Ranking antibody variants against an arginyl-tRNA synthetase domain

The target is an arginyl-tRNA synthetase N-terminal domain-containing protein from Altarchaeum, possibly just one domain of it: MQELRNLTKMLSNIKTRILSELRKFDKNASCEFSEHCDFTSTLAFKLAKKQNKNPANIAEEIVHKISYDLKDAVKVKAVNGYLNFYLTDKFYSEILPEIPDFKFEKQEKII

The starting binder is an antibody Fv: VH: QVQLVQSGAEVKKPGASVKVSCKAFGYTFTDNSLHWVRQAPGQGLEWVGWINPIRGRKNYAQKFQGRVTMTRDTSISTAYMELSRLRSDDTAVYYCARLQPDLYVLDIWGQGTMVTVSS VL: DIQMTQSPSSVSASVGDRVTIACRASESDSDFFNWYQQRPGKAPQLLIYALYQLQSGVPSRFSGSGSGTDFTLTINSLQPEDFATYYCQQKQGFTWTFGGGTKLEIK

Co-folded model of the target and the binder:
Amino acid sequence: MQELRNLTKMLSNIKTRILSELRKFDKNASCEFSEHCDFTSTLAFKLAKKQNKNPANIAEEIVHKISYDLKDAVKVKAVNGYLNFYLTDKFYSEILPEIPDFKFEKQEKII
Amino acid sequence: QVQLVQSGAEVKKPGASVKVSCKAFGYTFTDNSLHWVRQAPGQGLEWVGWINPIRGRKNYAQKFQGRVTMTRDTSISTAYMELSRLRSDDTAVYYCARLQPDLYVLDIWGQGTMVTVSS
Amino acid sequence: DIQMTQSPSSVSASVGDRVTIACRASESDSDFFNWYQQRPGKAPQLLIYALYQLQSGVPSRFSGSGSGTDFTLTINSLQPEDFATYYCQQKQGFTWTFGGGTKLEIK
Repeated sequence: MQELRNLTKMLSNIKTRILSELRKFDKNASCEFSEHCDFTSTLAFKLAKKQNKNPANIAEEIVHKISYDLKDAVKVKAVNGYLNFYLTDKFYSEILPEIPDFKFEKQEKII
Repeated sequence: QVQLVQSGAEVKKPGASVKVSCKAFGYTFTDNSLHWVRQAPGQGLEWVGWINPIRGRKNYAQKFQGRVTMTRDTSISTAYMELSRLRSDDTAVYYCARLQPDLYVLDIWGQGTMVTVSS
Repeated sequence: DIQMTQSPSSVSASVGDRVTIACRASESDSDFFNWYQQRPGKAPQLLIYALYQLQSGVPSRFSGSGSGTDFTLTINSLQPEDFATYYCQQKQGFTWTFGGGTKLEIK
């Protein structure tokens, strides 16, 4: 019970941090849970339309600009113009350091 | 060649259950979630849910919650959809479809399985 | 779950015509929006993803647009192979929803 409450709070905090980074580019930027990764965003497609540019190139540029600020908790990848966010082993170890197998199960189940 | 092959047509009475299978060929089954989508005769597409084959995580459309169960057997690269307490309005073609995760779309579809529910 | 309303439910048109198909979502929080084409007797095929991106092999006469709750598919200069049923589809988080479809028939 307490571990689940901690995880929910940490997920809310990390989503807020991801959004803070995305909103440096567009105040209305959003991200969603995904069946493929932990969070995903269409921000690069929106910017590409406004700027008449290639979404894949904008996505790579965003990854370069925000990866350091997300550090070891979140890995960011650009995939075909999508921004995909993966919660790392370090993120999960800060919640449940004594249960290594929990991280794989929770990556699949949190959502 | 990448392919999804579904089980054959079924005829059921109201109140029964049906279990449709979907076997994957030509790709690593555990790399991709599988979706189930149905289409009543002359009607549109209706999303039923998805299953992730690695740990069997799933999500169902609210309409089917409590009546649908999605499972898989990774040793034979096969996904299953079971629908219980069948009604005549469950008569439809049931498709399985593979998620292409790089595009968030359904890129490969099975041939469909006709399920007919009649008295 | 999201509700998706497509209009019109059917349209008759001639080769060479311009057709616009509308789709309205009940909620505005997702830009994960796709279009699928279904020819008679066939499974659906992806046409457009991420609002306006054409799938590989899709002719440039197809285009997608929209935001918020209102989305459109436009087909310029209809060809004989374009007579099919078209479905919009949206993802919000883990939930997927299809529109009711628009059947495009030859006049």

Binder residues are marked HC for the heavy chain or LC for the light chain, and numbered sequentially along each. Every structure and binding outcome here is computed, and none is measured.

The site includes a target loop from Glu32 to His36, strand residues Thr40, Tyr82 and Asn84, and a helix bearing Phe45, Lys46 and Lys49. The heavy chain meets the target's Glu35 and strands, while the light chain reaches from the loop to the helix. The starting design is the first running best.

The first design puts valine in place of LC Tyr52, which appears to compromise predicted binding. The tyrosine lies against target Phe45 and Lys49 and hydrogen-bonds to the Phe45 backbone. With valine, no reliable pose emerges. Its short side chain probably cannot span that gap, and it has no hydroxyl.

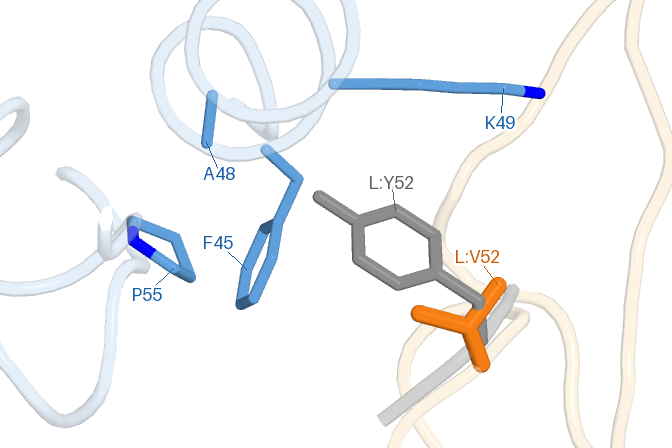
Valine (orange) in place of LC Tyr52 (gray), with target Phe45, Ala48, Lys49 and Pro55 (blue). Throughout, dashed lines are the polar contacts of just the one model drawn; the text goes by what most predictions agree on, which may be fewer bonds.

Here's the deal with phenylalanine in place of HC His35 plus leucine in place of LC Phe32: predicted binding is worse. The histidine hydrogen-bonds to target Glu35, and LC Phe32 nestles among target Glu32, Thr40, Thr42 and Tyr82. The variant cannot be placed with confidence, and losing either the hydrogen bond or the broad ring could be responsible.

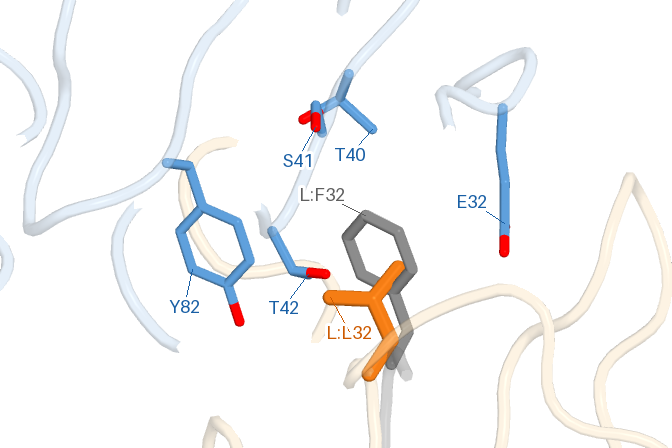
Leucine in place of LC Phe32, overlaid on the earlier pose, with target Glu32, Thr40, Thr42 and Tyr82.

Aspartate in place of LC Lys91 versus the running best: weaker, as modelled. The lysine forms a salt bridge with target Glu32 and a hydrogen bond to the target's Phe33 backbone. The new pose is uncertain, but an acid facing this acidic loop is likely to be repelled.

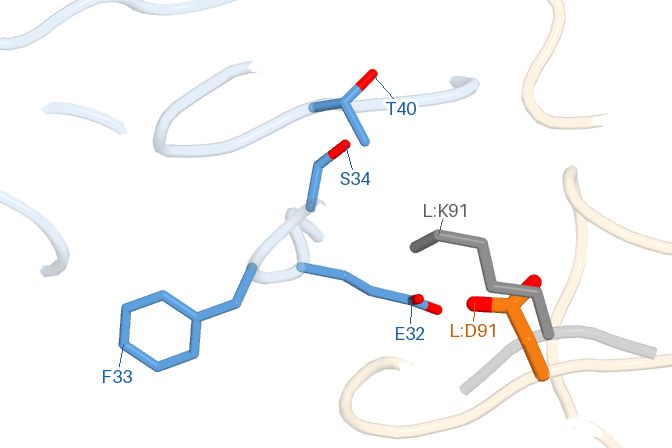
Aspartate in place of LC Lys91, overlaid on the earlier pose, with target Glu32, Phe33 and Ser34.

Swap in histidine at both HC Leu99 and LC Phe94, and the binder ends up weaker in the prediction. The leucine touches target Glu35, and the phenylalanine covers target Phe33, Ser34, Glu35 and Ile111. Polar rings may suit these spots poorly, though there is no dependable structure to check.

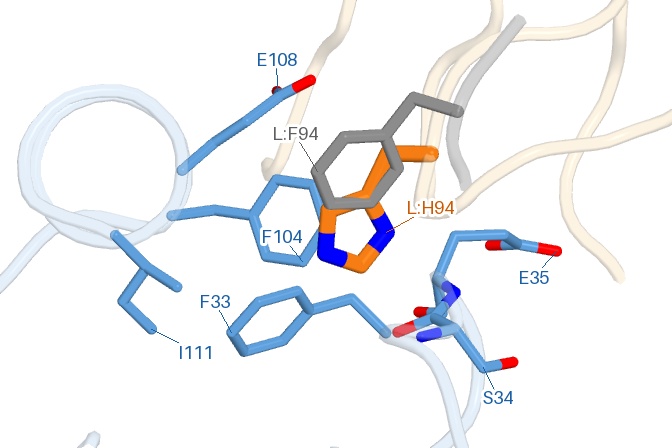
Histidine in place of LC Phe94, with target Phe33, Ser34, Glu35 and Ile111.

Alanine in place of HC Ser33, with phenylalanine in place of HC Tyr104, is a predicted setback. The serine grazes target Glu35, while the tyrosine rests on target Thr40 and Tyr82 and hydrogen-bonds to Asn84. Each mutation removes a hydroxyl, and the unresolved pose leaves open which matters.

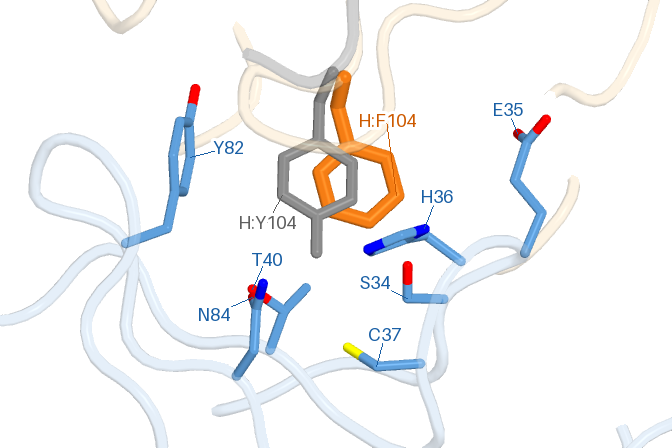
Phenylalanine in place of HC Tyr104, overlaid on the earlier pose, with target Thr40, Tyr82 and Asn84.

In the calculations, leucine in place of LC Phe94 appears neutral, and it is not kept. Leucine reaches the same target residues, Phe33, Ser34, Glu35 and Ile111, so an aromatic ring seems optional here.

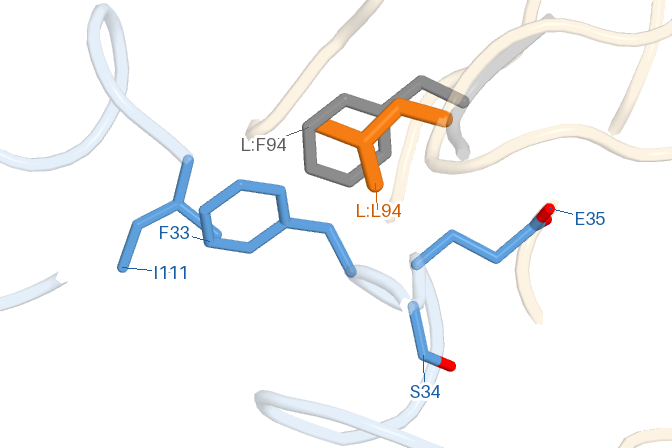
Leucine in place of LC Phe94, with target Phe33, Ser34, Glu35 and Ile111.

As for asparagine in place of both HC Asp102 and LC Phe94, it is predicted to bind about the same, so the running best stands. HC Asn102 stays against target Val79 but loses a backbone hydrogen bond to Asn80, and LC Asn94 only brushes the target. Nearby heavy-chain contacts rearrange, with HC Leu103 moving its backbone hydrogen bond from target Tyr82 to His36. That adjustment may offset the losses.

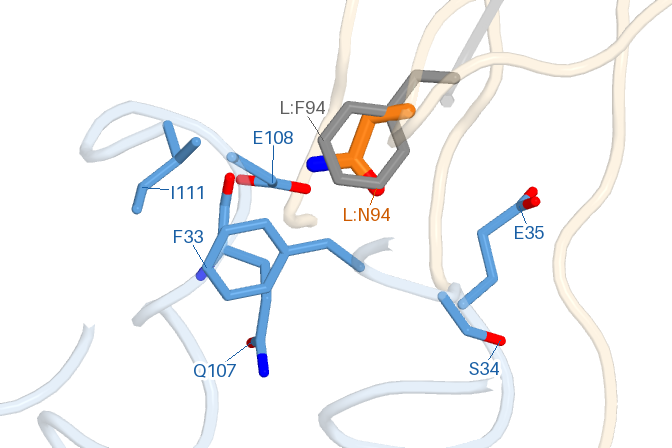
Asparagine in place of LC Phe94, with target Phe33, Ser34, Gln107 and Glu108.

Methionine in place of LC Gln53 versus the running best: stronger, by prediction. Glutamine contacts target Phe45, whereas methionine reaches Pro55 as well, and LC Tyr49 now settles against Phe45. A flexible, nonpolar side chain plausibly suits this hydrophobic patch better than an amide. This design becomes the running best.

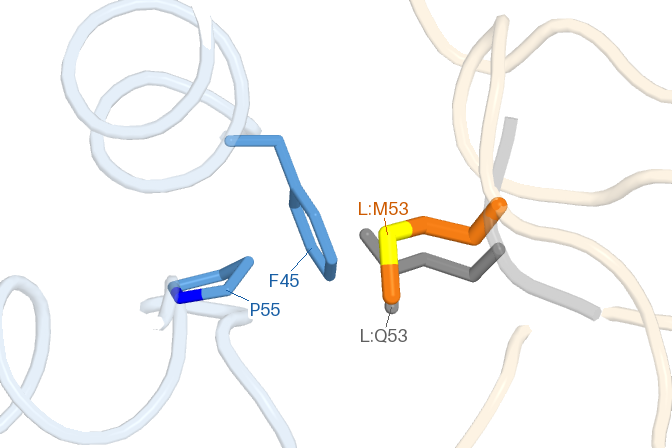
Methionine in place of LC Gln53, with target Phe45 and Pro55.

Put phenylalanine in place of HC Tyr104 alone, and modelled binding ends up much like that of the running best. The ring still sits on target Thr40 and Tyr82, so the lost hydrogen bond to Asn84 seems dispensable. This casts suspicion on the alanine at HC 33 in the earlier pair, although the background has since changed. Tyrosine stays.

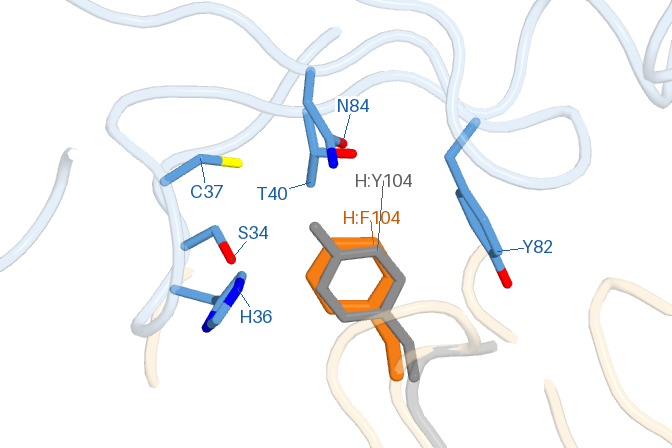
Phenylalanine in place of HC Tyr104, with target His36, Thr40, Tyr82 and Asn84.

Serine in place of HC Asn52, with asparagine in place of LC Gly93, is a large predicted improvement. LC Asn93 keeps glycine's backbone hydrogen bond to target Glu32, and also leans on Phe33 and hydrogen-bonds to its backbone. HC 52 gives up a faint touch on target Glu35, while HC Ser33 now hydrogen-bonds to and presses against that glutamate, and HC Tyr104 meets target Ser34. Either mutation could contribute to the closer fit around the loop, and both carry forward.

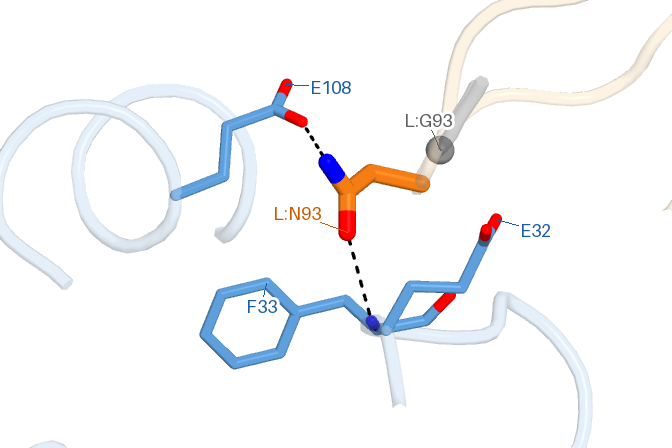
Asparagine in place of LC Gly93, with target Glu32, Phe33 and Glu108.

Arginine in place of both LC Ser30 and LC Asn93 appears to compromise computed binding severely. Both original residues hydrogen-bond to target Glu32, and the asparagine also holds Phe33. The variant finds no convincing pose. Positive charge might seem welcome near a glutamate, but these side chains may be too bulky.

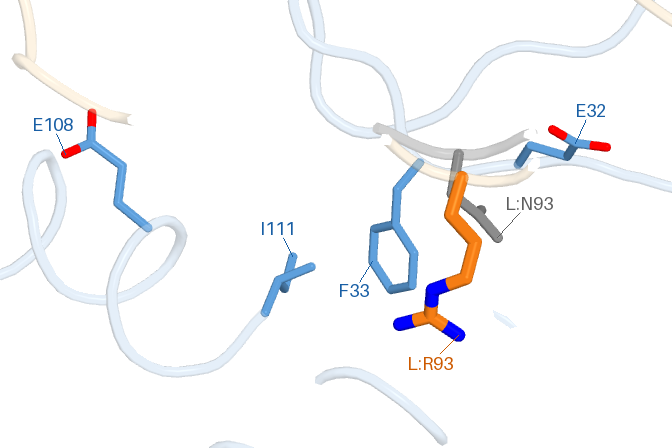
Arginine in place of LC Asn93, with target Glu32, Phe33, Glu108 and Ile111.

Here's the deal with asparagine in place of LC Lys91: it is expected to bind far worse. Lysine's links to target Glu32 and Phe33 give way to an uncertain pose. Since a neutral replacement suffers as well as an acidic one, repulsion cannot be the whole story. The position probably needs lysine's charge, its reach or both.

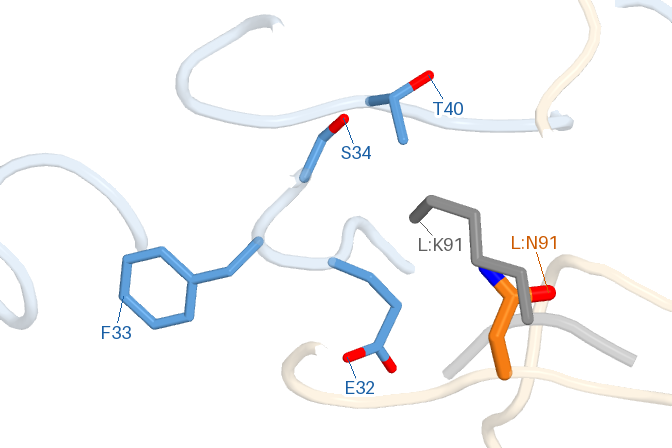
Asparagine in place of LC Lys91, with target Glu32, Phe33, Ser34 and Thr40.

Phenylalanine in place of LC Asp31, plus arginine in place of LC Gln92, versus the running best: stronger in the model. LC 31 loses its salt bridge to target Lys46 but still touches Lys46 and Thr42, adding contact with Phe45 and a backbone hydrogen bond to Thr42. LC 92 only skims target Glu32, before and after. Elsewhere, LC Ser30 lets go of target Glu32, and LC Phe32 of target Ser41. The new packing may outweigh these losses, but neither mutation is tested alone. Both join the running best.

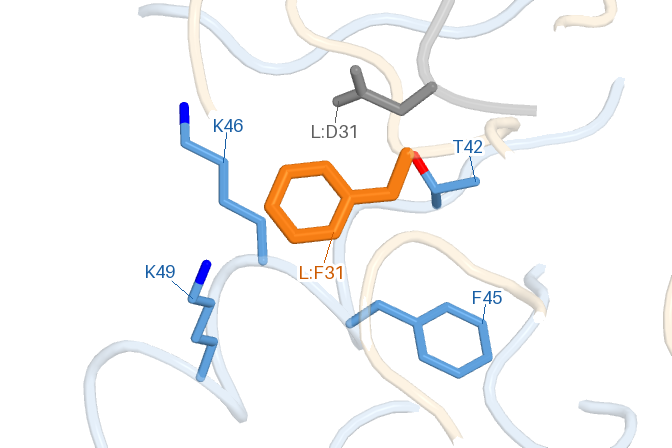
Phenylalanine in place of LC Asp31, with target Thr42, Phe45, Lys46 and Lys49.

Swap in serine for LC Tyr52 and glycine for LC Phe94, and predicted binding ends up far weaker. The tyrosine's hold on target Phe45 and Lys49 disappears, as does the phenylalanine's on the target loop. The binder adopts a different pose, with the glycine backbone hydrogen-bonding to target Glu94. Removing both rings probably leaves too little to hold the original orientation.

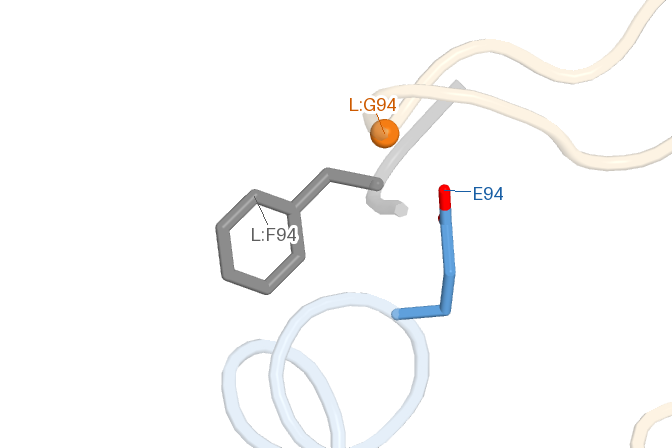
Glycine in place of LC Phe94, with the earlier binder overlaid on the variant's pose and target Glu94 drawn.

Leucine in place of LC Phe31, with arginine in place of LC Tyr52, is a major predicted setback. Leucine retains target Thr42 and Phe45 but loses Lys46. Arginine retains target Lys49 but neither covers Phe45 nor bonds to its backbone. LC Tyr49 also leaves Phe45, and heavy-chain packing on target Glu35 thins. A poorer fit to the helix is a plausible cause.

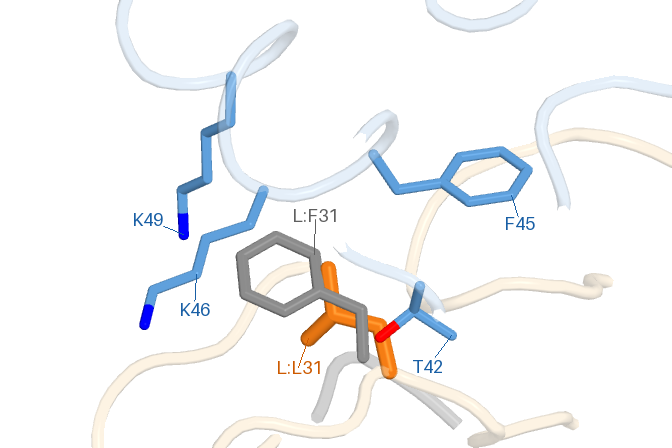
Leucine in place of LC Phe31, with target Thr42, Phe45, Lys46 and Lys49.

In the predictions, isoleucine in place of HC Ser33 with glutamine in place of LC Asp29 appears to weaken binding greatly. Isoleucine still touches target Glu35 but cannot make serine's hydrogen bond, and glutamine drops the aspartate's salt bridge to target Lys46. HC His35 also loses packing on Glu35. A new salt bridge from LC Lys91 to that glutamate apparently does not compensate.

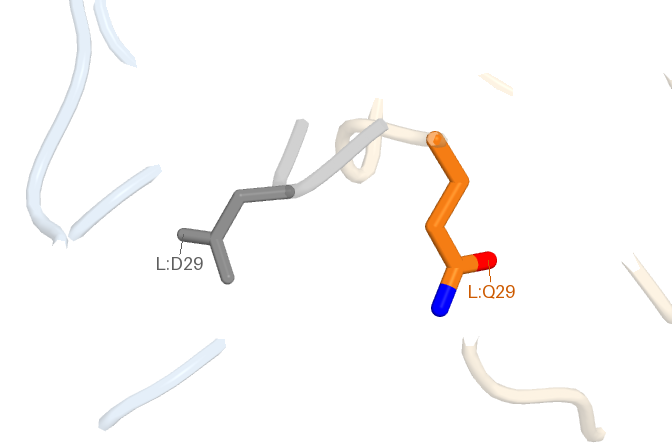
Glutamine in place of LC Asp29, with the earlier binder overlaid on the variant's pose and no target residue near enough to draw.

As for aspartate in place of LC Tyr52, modelled binding is far worse. The contacts with target Phe45 and Lys49 vanish, and in a changed pose the aspartate merely grazes target Ser20. Like valine, it presumably lacks the reach and flat surface that this helix calls for.

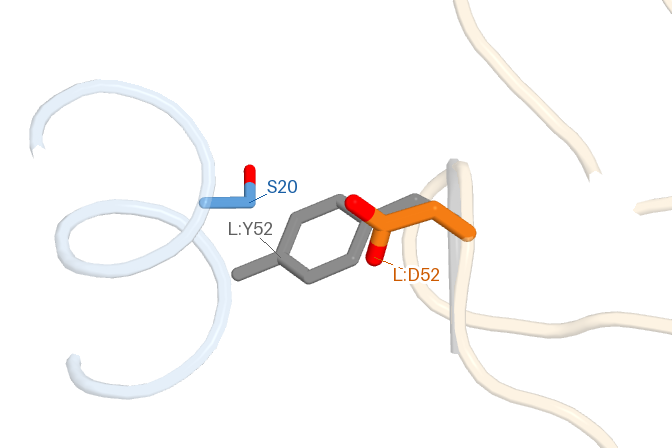
Aspartate in place of LC Tyr52, with the earlier binder overlaid on the variant's pose and target Ser20 drawn.

Valine in place of LC Asn93 versus the running best: far weaker, as computed. Valine keeps the backbone hydrogen bond to target Glu32 and lies against Glu32 and Phe33, but its side chain cannot bond to the Phe33 backbone. Packing on target Glu35 also loosens, and LC Phe31 loses its hydrogen bond to target Thr42. The amide seems to supply something that bulk alone does not.

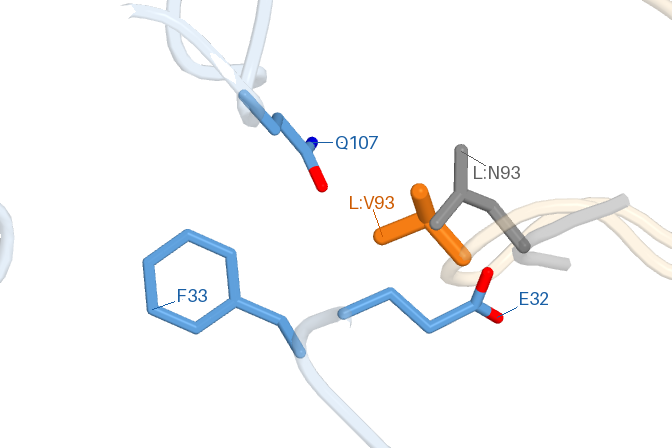
Valine in place of LC Asn93, with target Glu32, Phe33 and Gln107.

The best design overall carries HC Ser52, LC Phe31, LC Met53, LC Arg92 and LC Asn93. It ranks far above the start in predicted binding, and its interface is modelled with confidence.

Its sequence is: VH: QVQLVQSGAEVKKPGASVKVSCKAFGYTFTDNSLHWVRQAPGQGLEWVGWISPIRGRKNYAQKFQGRVTMTRDTSISTAYMELSRLRSDDTAVYYCARLQPDLYVLDIWGQGTMVTVSS VL: DIQMTQSPSSVSASVGDRVTIACRASESDSFFFNWYQQRPGKAPQLLIYALYMLQSGVPSRFSGSGSGTDFTLTINSLQPEDFATYYCQQKRNFTWTFGGGTKLEIK

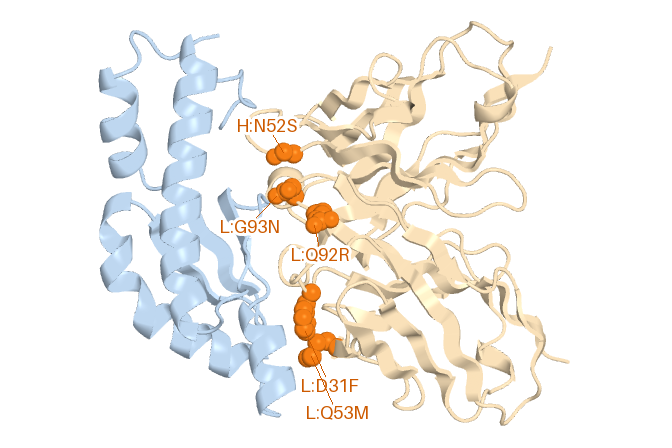
The final complex, with the target in pale blue, the binder in pale orange and side chains that differ from the start as orange spheres.

At the target's acidic loop, the predictions favor well-placed polar partners: lysine at LC 91 for Glu32, asparagine at LC 93 for the Phe33 backbone, and hydrogen-bond donors at HC Ser33, HC His35 and LC Trp96 for Glu35. Around target Phe45 they favor aromatic and nonpolar surface, with tyrosine at LC 52, methionine at LC 53 and possibly phenylalanine at LC 31. Rings at LC 32 and HC 104 cover target Thr40 and Tyr82.

The predictions leave some freedom at LC 94 and in the hydroxyl of HC Tyr104. They argue against replacing LC Tyr52, putting a short neutral or acidic residue at LC 91, or trading the hydrogen-bond donors around the acidic loop for nonpolar side chains.